Researcher: The target is a tetratricopeptide repeat protein from Bacteroidota: MHTNFLTIMNQDRIQQLLQFVQEEPGEPFNVYALGMEYLAENPAQAQHYFERLLTDHPQYLPTYYHAAQLYVDLGNRPKAAELYDFGLMLAKQQGDQKTFDELNRAYRNFKDDEEEL

The starting binder is: SWMEVLEGLPEDAPLEAVRRVAARIRSFVRRRKEEGAKDLTPSDRMMIEAFADEIEATRSAARAYRLLKNVIEKFLAGL

In silico complex, binder last:
């Protein structure tokens, strides 16, 4: 074992997800799952996959929570706010109350953090 | 344990059997949230729900099984 980062990023899961992308290249879930595998240890790569989702699959709702959180971590609060807003609208349109509630809570925390500054 | 549930599911399980385990995972995650447990973050729950949605959407039992294994091993192995 060369680094603990390789253990945190599960290489077997990444290889399996890459195979899923080869088998079904138009499926947003596969790209989303890859982005999530990179998120902790390679946020630039995770950002790349989330941006592909936002461009190619803007109706894929799970993207918005994680992408908004990533842009908060990257210091781009205007972009994070846009993603929270759009994700909330999309969750309402799709009737996904669970995702709406999670996005709403995250966005409220985001706004509260800004107000404390 | 969820690893025992996975080990009890054959790799060639029919799609409906895989989907039943996924439904149990959704209920478990909902209960953990309602109980105030912190072992699954909002990010974890959202990803688990996305995995479950894909298991419901796919017509491939093999793909469904691999997705189920991934979600259990990534998020539920210690539960």
């Amino acid at each position: 074992m060369h680094t603990n980062f390789l253990t945190i990023m599960n290489q077997d899961r990444i290889q399996q997800l890459l195979q899923f992308v080869q088998e079904e290249p138009g499926e947003p879930f596969n790209v989303y799952a890859l982005g999530m595998e990179y998120l902790a240890e390679n946020p630039a790569q995770a950002q790349h996959y989330f941006e592909r989702l936002l461009t190619d699959h803007p109706q894929y709702l799970p993207t918005y929570y994680h992408a908004a959180q990533l842009y908060v971590d990257l210091g781009n609060r205007p972009k994070a706010a846009e993603l929270y807003d759009f994700g909330l609208m999309l969750a309402k349109q799709q009737g996904d109350q669970k995702t709406f509630d999670e996005l709403n809570r995250a966005y409220r925390n985001f706004k509260d953090d800004e107000e404390e500054l | 344990s969820w690893m025992e549930v996975l080990e009890g599911l054959p790799e060639d399980a029919p799609l409906e059997a895989v989907r039943r385990v996924a439904a149990r995972i959704r209920s478990f995650v909902r209960r953990r949230k309602e109980e105030g447990a912190k072992d699954l973050t909002p990010s974890d729950r959202m990803m688990i729900e996305a995995f479950a949605d894909e298991i419901e959407a796919t017509r491939s039992a093999a793909r469904a099984y691999r997705l189920l294994k991934n979600v259990i091993e990534k998020f539920l192995a210690g539960l």

Modeller: All structures and binding outcomes here are computed predictions, not measurements.

Researcher: Is there any benefit from changing binder methionine 46 to glutamate and methionine 47 to alanine? Both sit in helix 3, the first against target Tyr65 and Glu102, the second against target Tyr32 and Met36.

Modeller: None; the pair is a large predicted liability. No reliable pose emerges, plausibly because nonpolar contact is lost and an acid approaches target Glu102. The start remains our baseline, the best design so far.

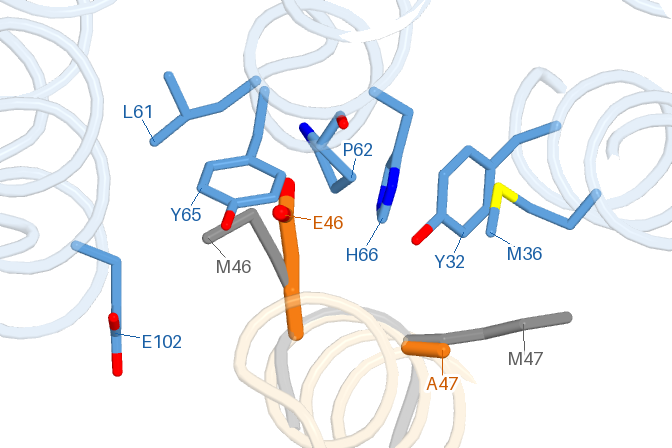
Methionine 46 to glutamate and methionine 47 to alanine on the earlier pose near target Tyr32 and Tyr65, with old side chains gray, new ones orange and target residues blue. These views use one predicted model apiece and draw its polar contacts as dashes; the description keeps to bonds found in a majority of the models.

Researcher: Would you expect alanine 50 to methionine and phenylalanine 51 to methionine to help the binder? Both helix 3 residues touch target Phe29, and the alanine also meets target Tyr32.

Modeller: No, they should greatly hinder engagement. Those contacts persist and binder Met50 reaches target Met36, but in a different pose. The extra bulk at 50 may not fit the original arrangement.

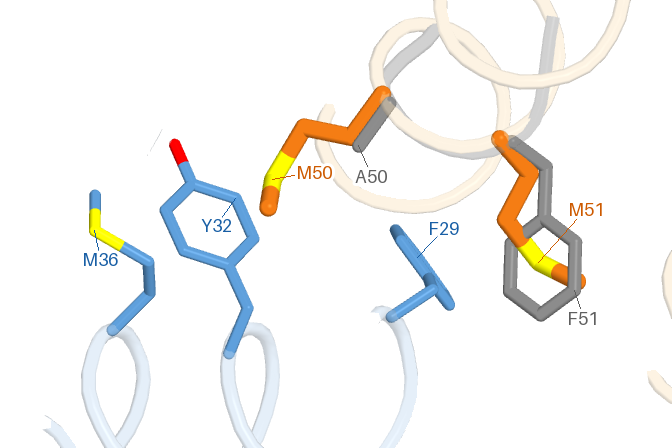
Alanine 50 to methionine and phenylalanine 51 to methionine near target Phe29, Tyr32 and Met36, with the old binder overlaid on the new pose.

Researcher: In helix 4, binder Arg63 forms a salt bridge with target Glu24 and a hydrogen bond with Asn30, while binder Lys74 pairs with target Glu37 beside the positive Arg13. Does arginine 63 to glutamine with lysine 74 to glutamate beat the baseline?

Modeller: No, it is predicted to bind more poorly. The glutamine hydrogen-bonds to target Glu27 and the glutamate touches target Gln16. The pose shifts, breaking a bridge to target Glu102 and a bond to His66, so the cost may be spread across the interface.

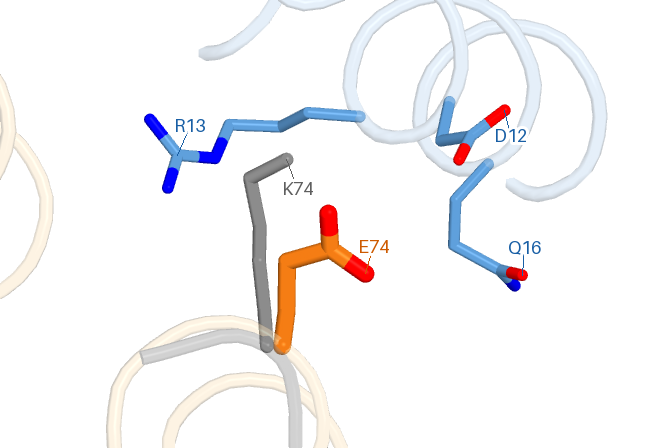
Lysine 74 to glutamate near target Asp12, Arg13 and Gln16, with the old binder overlaid on the new pose.

Researcher: Does the binder hold differently with methionine 46 to isoleucine and lysine 74 to aspartate? The methionine rests on target Tyr65 and Glu102, the lysine by target Arg13 and Glu37.

Modeller: Yes, its predicted hold is far better, and this mutant becomes the baseline. Binder Ile46 adds target Pro62 and His66 to the old contacts, while binder Asp74 bridges to target Arg13, though close to the acidic Glu37. The branched isoleucine may fill its site better, but neither replacement is tested alone.

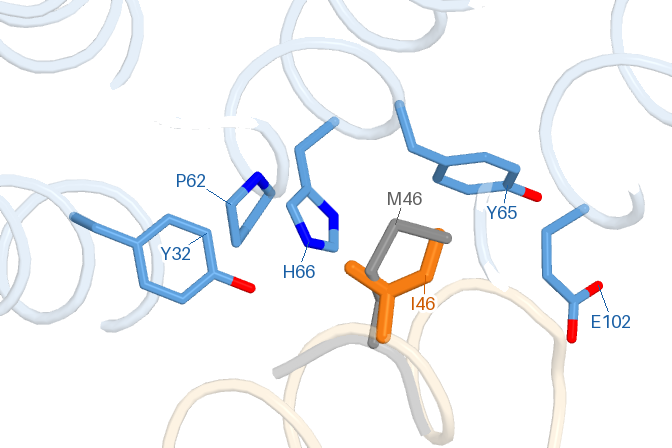
Methionine 46 to isoleucine among target Tyr32, Pro62, Tyr65, His66 and Glu102.

Researcher: Which way does affinity move with binder glutamate 49 to lysine and phenylalanine 51 to tyrosine? In helix 3, the glutamate pairs with target Lys98 and the phenylalanine leans on target Phe29.

Modeller: Sharply downward, in the prediction. The lysine only grazes target Glu102, while the tyrosine keeps target Phe29. The pose shifts and binder Pro42 and Ser43 leave target Tyr65, which may contribute.

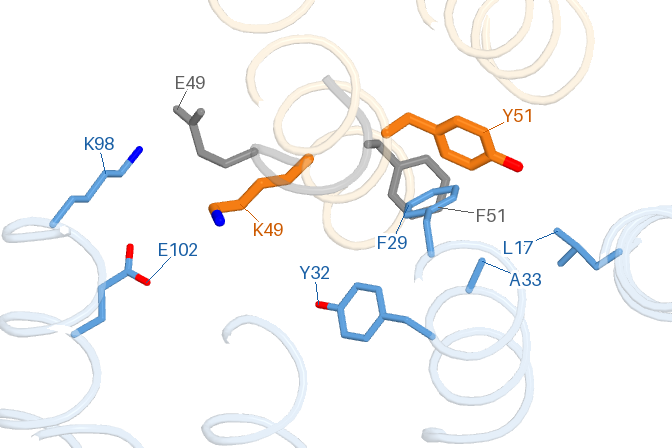
Phenylalanine 51 to tyrosine and glutamate 49 to lysine near target Phe29, Lys98 and Glu102.

Researcher: Up, down or flat for binder proline 42 to asparagine and asparagine 70 to aspartate? The proline, in helix 3, touches target Tyr65; the asparagine, in helix 4, lies against target Arg13 and hydrogen-bonds to it.

Modeller: Predicted binding is far down. Binder Asn42 still meets target Tyr65, and the aspartate gains a salt bridge to target Arg13, so the contacts don't explain it. Proline's rigidity may help set the start of its helix.

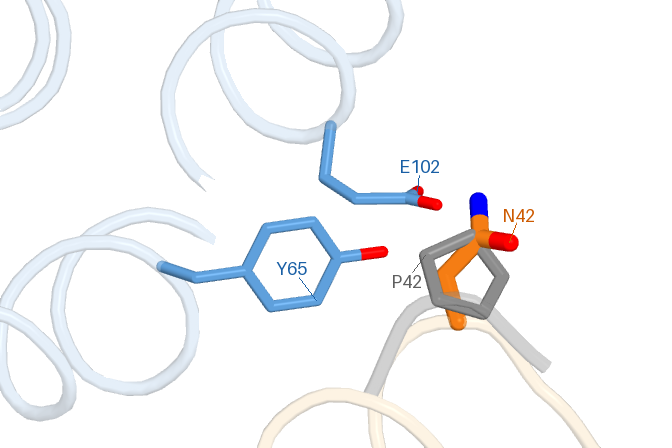
Proline 42 to asparagine beside target Tyr65 and Glu102.

Researcher: Is anything gained from binder phenylalanine 51 to asparagine and aspartate 74 to asparagine? They currently contact target Phe29 and Arg13, respectively.

Modeller: Nothing; a heavy loss is predicted, with no dependable pose. A small polar group probably cannot replace the ring against target Phe29, and the bridge to target Arg13 loses its acid too.

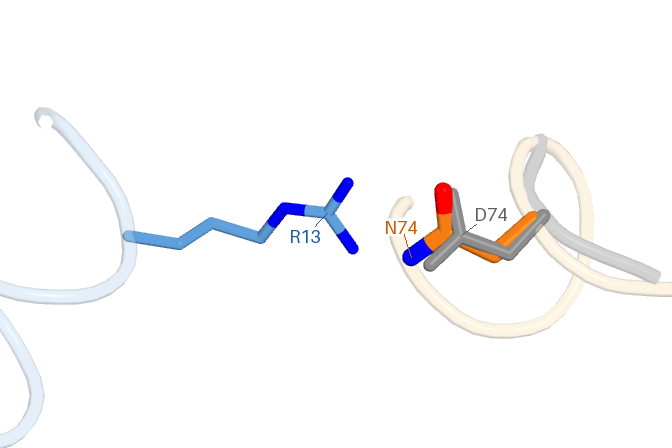
Aspartate 74 to asparagine on the earlier pose beside target Arg13.

Researcher: Should methionine 47 to glycine and aspartate 74 to lysine help the binder engage? The methionine lies on target Met36, and the aspartate pairs with target Arg13 near Glu37.

Modeller: Yes, they are predicted to help, and both enter the baseline. The glycine hardly reaches the target. The restored lysine bridges to target Glu37, lies along Arg13 and Met36, and hydrogen-bonds to that methionine's backbone. Binder Phe75 now meets target Met36 too, so removing the side chain at 47 may make room for helix 4.

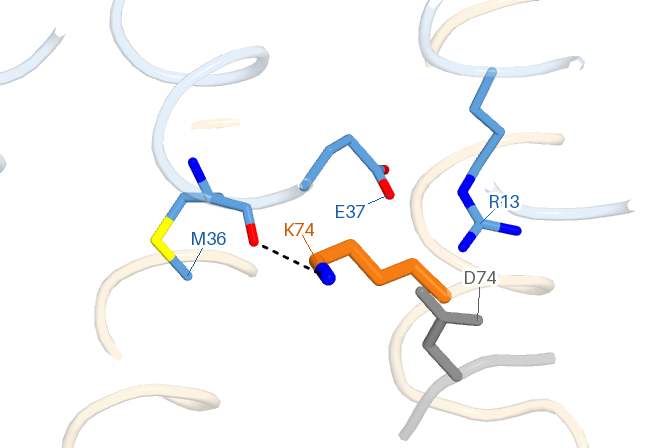
Aspartate 74 to lysine with target Arg13, Met36 and Glu37.

Researcher: Is the binder better with serine 43 to arginine and arginine 45 to lysine? In helix 3, the serine touches target Tyr65 and hydrogen-bonds to His66, and the arginine pairs with target Glu102.

Modeller: No, it is modelled as poorer. The lysine keeps that bridge, while the new arginine lies across target Met36, Leu39 and His66 without serine's hydrogen bond. Its bulk may suit this spot less well.

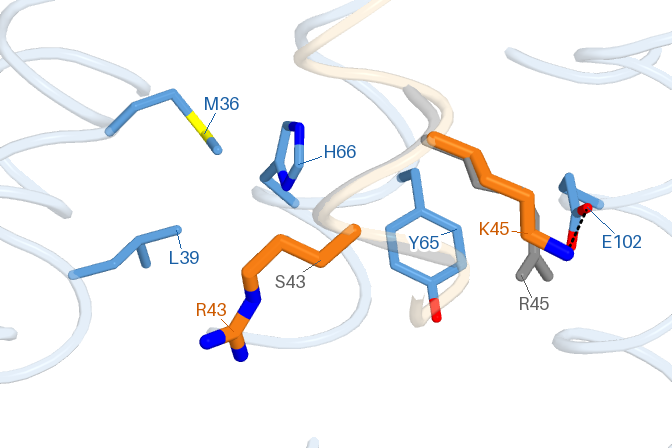
Serine 43 to arginine and arginine 45 to lysine near target Met36, Leu39, His66 and Glu102.

Researcher: Does the binder's grip change with isoleucine 46 to methionine and phenylalanine 51 to tyrosine? The isoleucine contacts target Pro62, Tyr65, His66 and Glu102, and the phenylalanine target Phe29 and Ala33.

Modeller: Not really; the predicted grip is about the same, so the baseline stays. The methionine trades target Pro62 for Thr99, and the tyrosine keeps both partners. A sizeable nonpolar residue and an aromatic ring seem sufficient here.

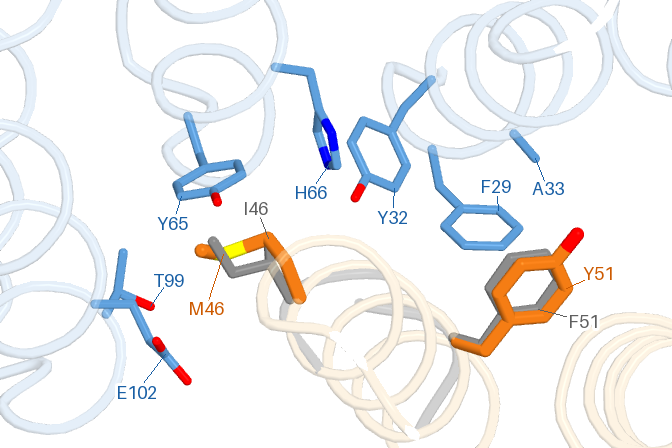
Isoleucine 46 to methionine and phenylalanine 51 to tyrosine near target Phe29, Ala33, Tyr65 and Thr99.

Researcher: Where does affinity go with glutamate 73 to arginine and lysine 74 to methionine, in binder helix 4? The glutamate touches target Met9, and the lysine target Arg13, Met36 and Glu37.

Modeller: Downward, as computed. In a different pose, the arginine meets target Phe20 and pairs with Glu23, while the methionine lies on target Arg13, Gln16, Leu17 and Phe20. These contacts apparently don't make up for the old arrangement.

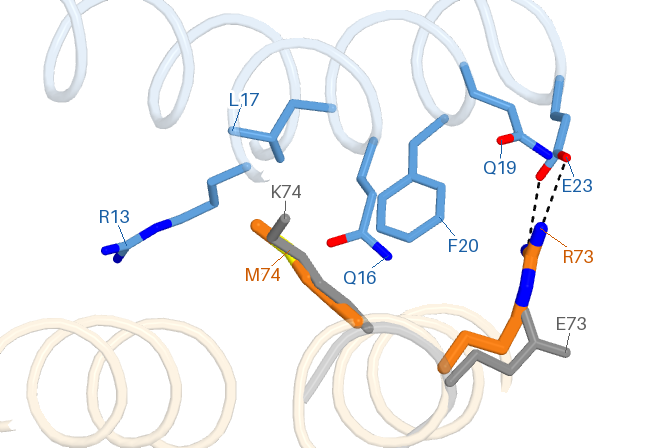
Lysine 74 to methionine and glutamate 73 to arginine near target Arg13, Phe20 and Glu23, with the old binder overlaid on the new pose.

Researcher: Up, down or flat for binder isoleucine 46 to serine and arginine 63 to glycine? The isoleucine sits by target Tyr65; the arginine rests on target Phe20 and hydrogen-bonds to Asn30.

Modeller: Far down, by prediction, and the binder has no clear placement. Both replacements remove bulk, probably weakening the packing of both helices at once.

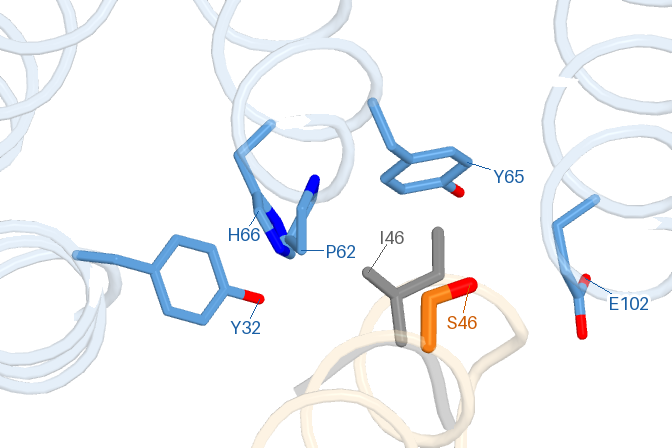
Isoleucine 46 to serine on the earlier pose near target Pro62, Tyr65 and His66.

Researcher: Any benefit from isoleucine 46 to valine and glutamate 54 to methionine, in binder helix 3? The isoleucine occupies that same site, and the glutamate touches target Phe29 near the like-charged Glu27.

Modeller: None; they are a major predicted liability, leaving the pose uncertain. Valine may be too short, or the glutamate more useful than its acidic neighbour suggests.

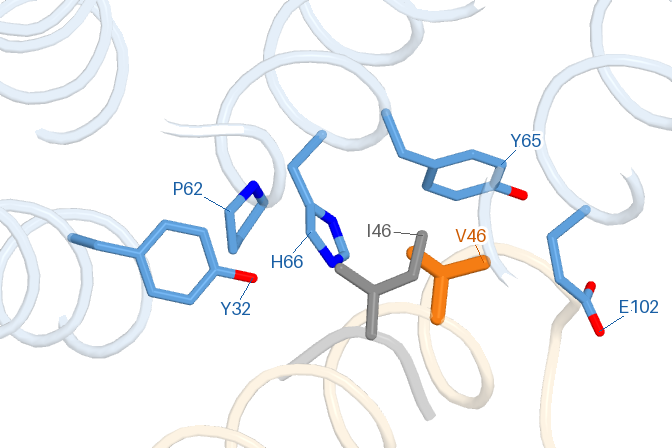
Isoleucine 46 to valine among target Pro62, Tyr65, His66 and Glu102.

Researcher: Would binder glutamate 49 to arginine and asparagine 70 to phenylalanine help? The glutamate bridges to target Lys98; the asparagine touches target Arg13 and hydrogen-bonds to Gln16.

Modeller: Predicted engagement seems unaffected, so neither is kept. The arginine hydrogen-bonds to target Thr99 and pairs with Glu102, which binder Lys33 releases. The phenylalanine covers target Arg13, Gln16 and Leu17. Gains and losses may cancel.

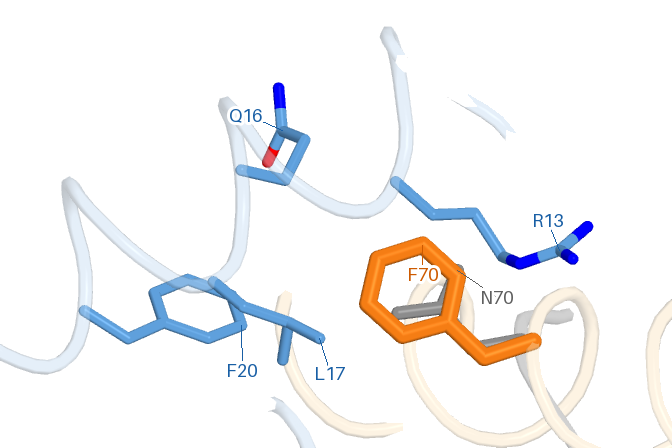
Asparagine 70 to phenylalanine with target Arg13, Gln16, Leu17 and Phe20.

Researcher: Does a binder with serine 43 to leucine and arginine 63 to phenylalanine outdo the baseline? The old residues hydrogen-bond to target His66 and Asn30, respectively.

Modeller: No, it is expected to be much poorer, and no trustworthy pose appears. Neither new side chain can make those bonds, and leucine may crowd its site.

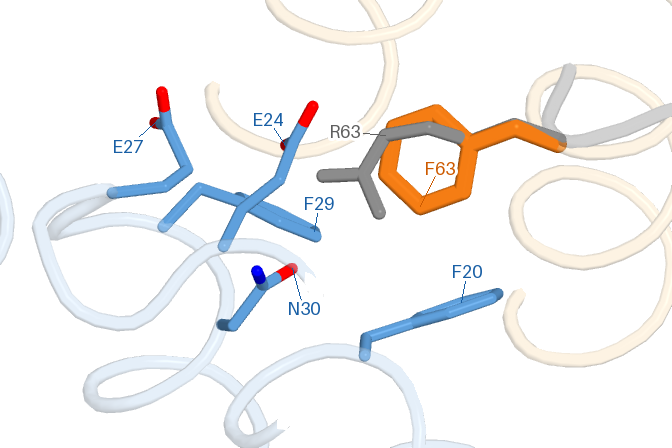
Arginine 63 to phenylalanine on the earlier pose near target Phe20, Glu24 and Asn30.

Researcher: Does the binder hold differently with alanine 50 to isoleucine and glutamate 54 to alanine? Binder Ala50 nestles against target Tyr32 and Pro62, and binder Glu54 against target Phe29.

Modeller: Yes, it loses much of its predicted hold, with no settled pose. Isoleucine probably overfills a tight space, while the shorter residue at 54 may give up packing.

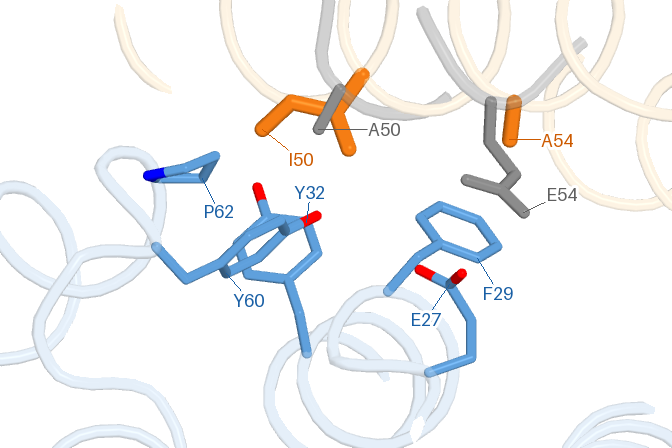
Alanine 50 to isoleucine and glutamate 54 to alanine near target Phe29, Tyr32 and Pro62.

Researcher: Which way does affinity move with binder lysine 33 to arginine and alanine 50 to leucine? The lysine, in helix 2, pairs with target Glu102; the alanine touches target Tyr32 and Pro62.

Modeller: Steeply downward, in the prediction. The arginine keeps the bridge but sits near the positive target Arg105. The leucine adds target Phe29, yet binder Ile46 loses target Pro62 and binder Ser43 loses target Tyr65, suggesting that bulk at 50 pries helix 3 away.

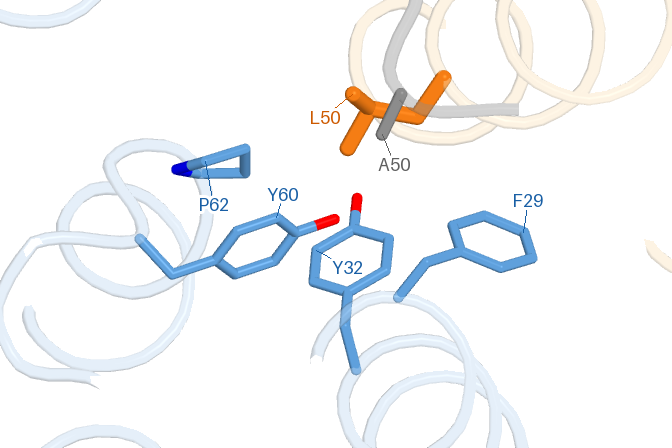
Alanine 50 to leucine among target Phe29, Tyr32, Tyr60 and Pro62.

Researcher: Which design is best overall?

Modeller: The one carrying methionine 46 to isoleucine and methionine 47 to glycine, with lysine back at 74. It has a confidently modelled interface and is predicted to bind far better than the start: SWMEVLEGLPEDAPLEAVRRVAARIRSFVRRRKEEGAKDLTPSDRIGIEAFADEIEATRSAARAYRLLKNVIEKFLAGL

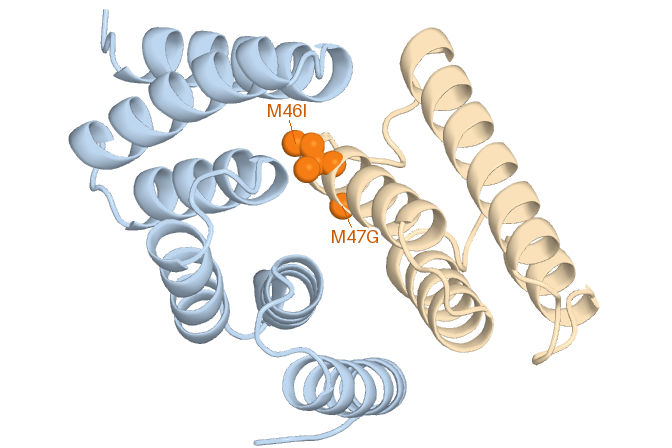
The final complex, target pale blue and binder pale orange, with side chains that differ from the start as orange spheres.

Researcher: What does this target want from a binder?

Modeller: The replacements come in pairs, so single-position preferences are inferences. On binder helix 3, the predictions favor isoleucine or methionine at 46 against target Tyr65 and His66, a small alanine at 50 against target Tyr32 and Pro62, and an aromatic ring at 51 on target Phe29. On helix 4, they favor arginine at 63 by target Phe20 and Asn30, and lysine at 74 reaching target Met36 and Glu37, combined with glycine at binder position 47.

They also favor keeping binder Pro42, Ser43 and Glu54, while 49 and 70 can accept some alternatives that find new partners. They disfavor bulk at binder positions 43 and 50, small or charged residues at 46, and losing the ring at 51 or the arginine at 63.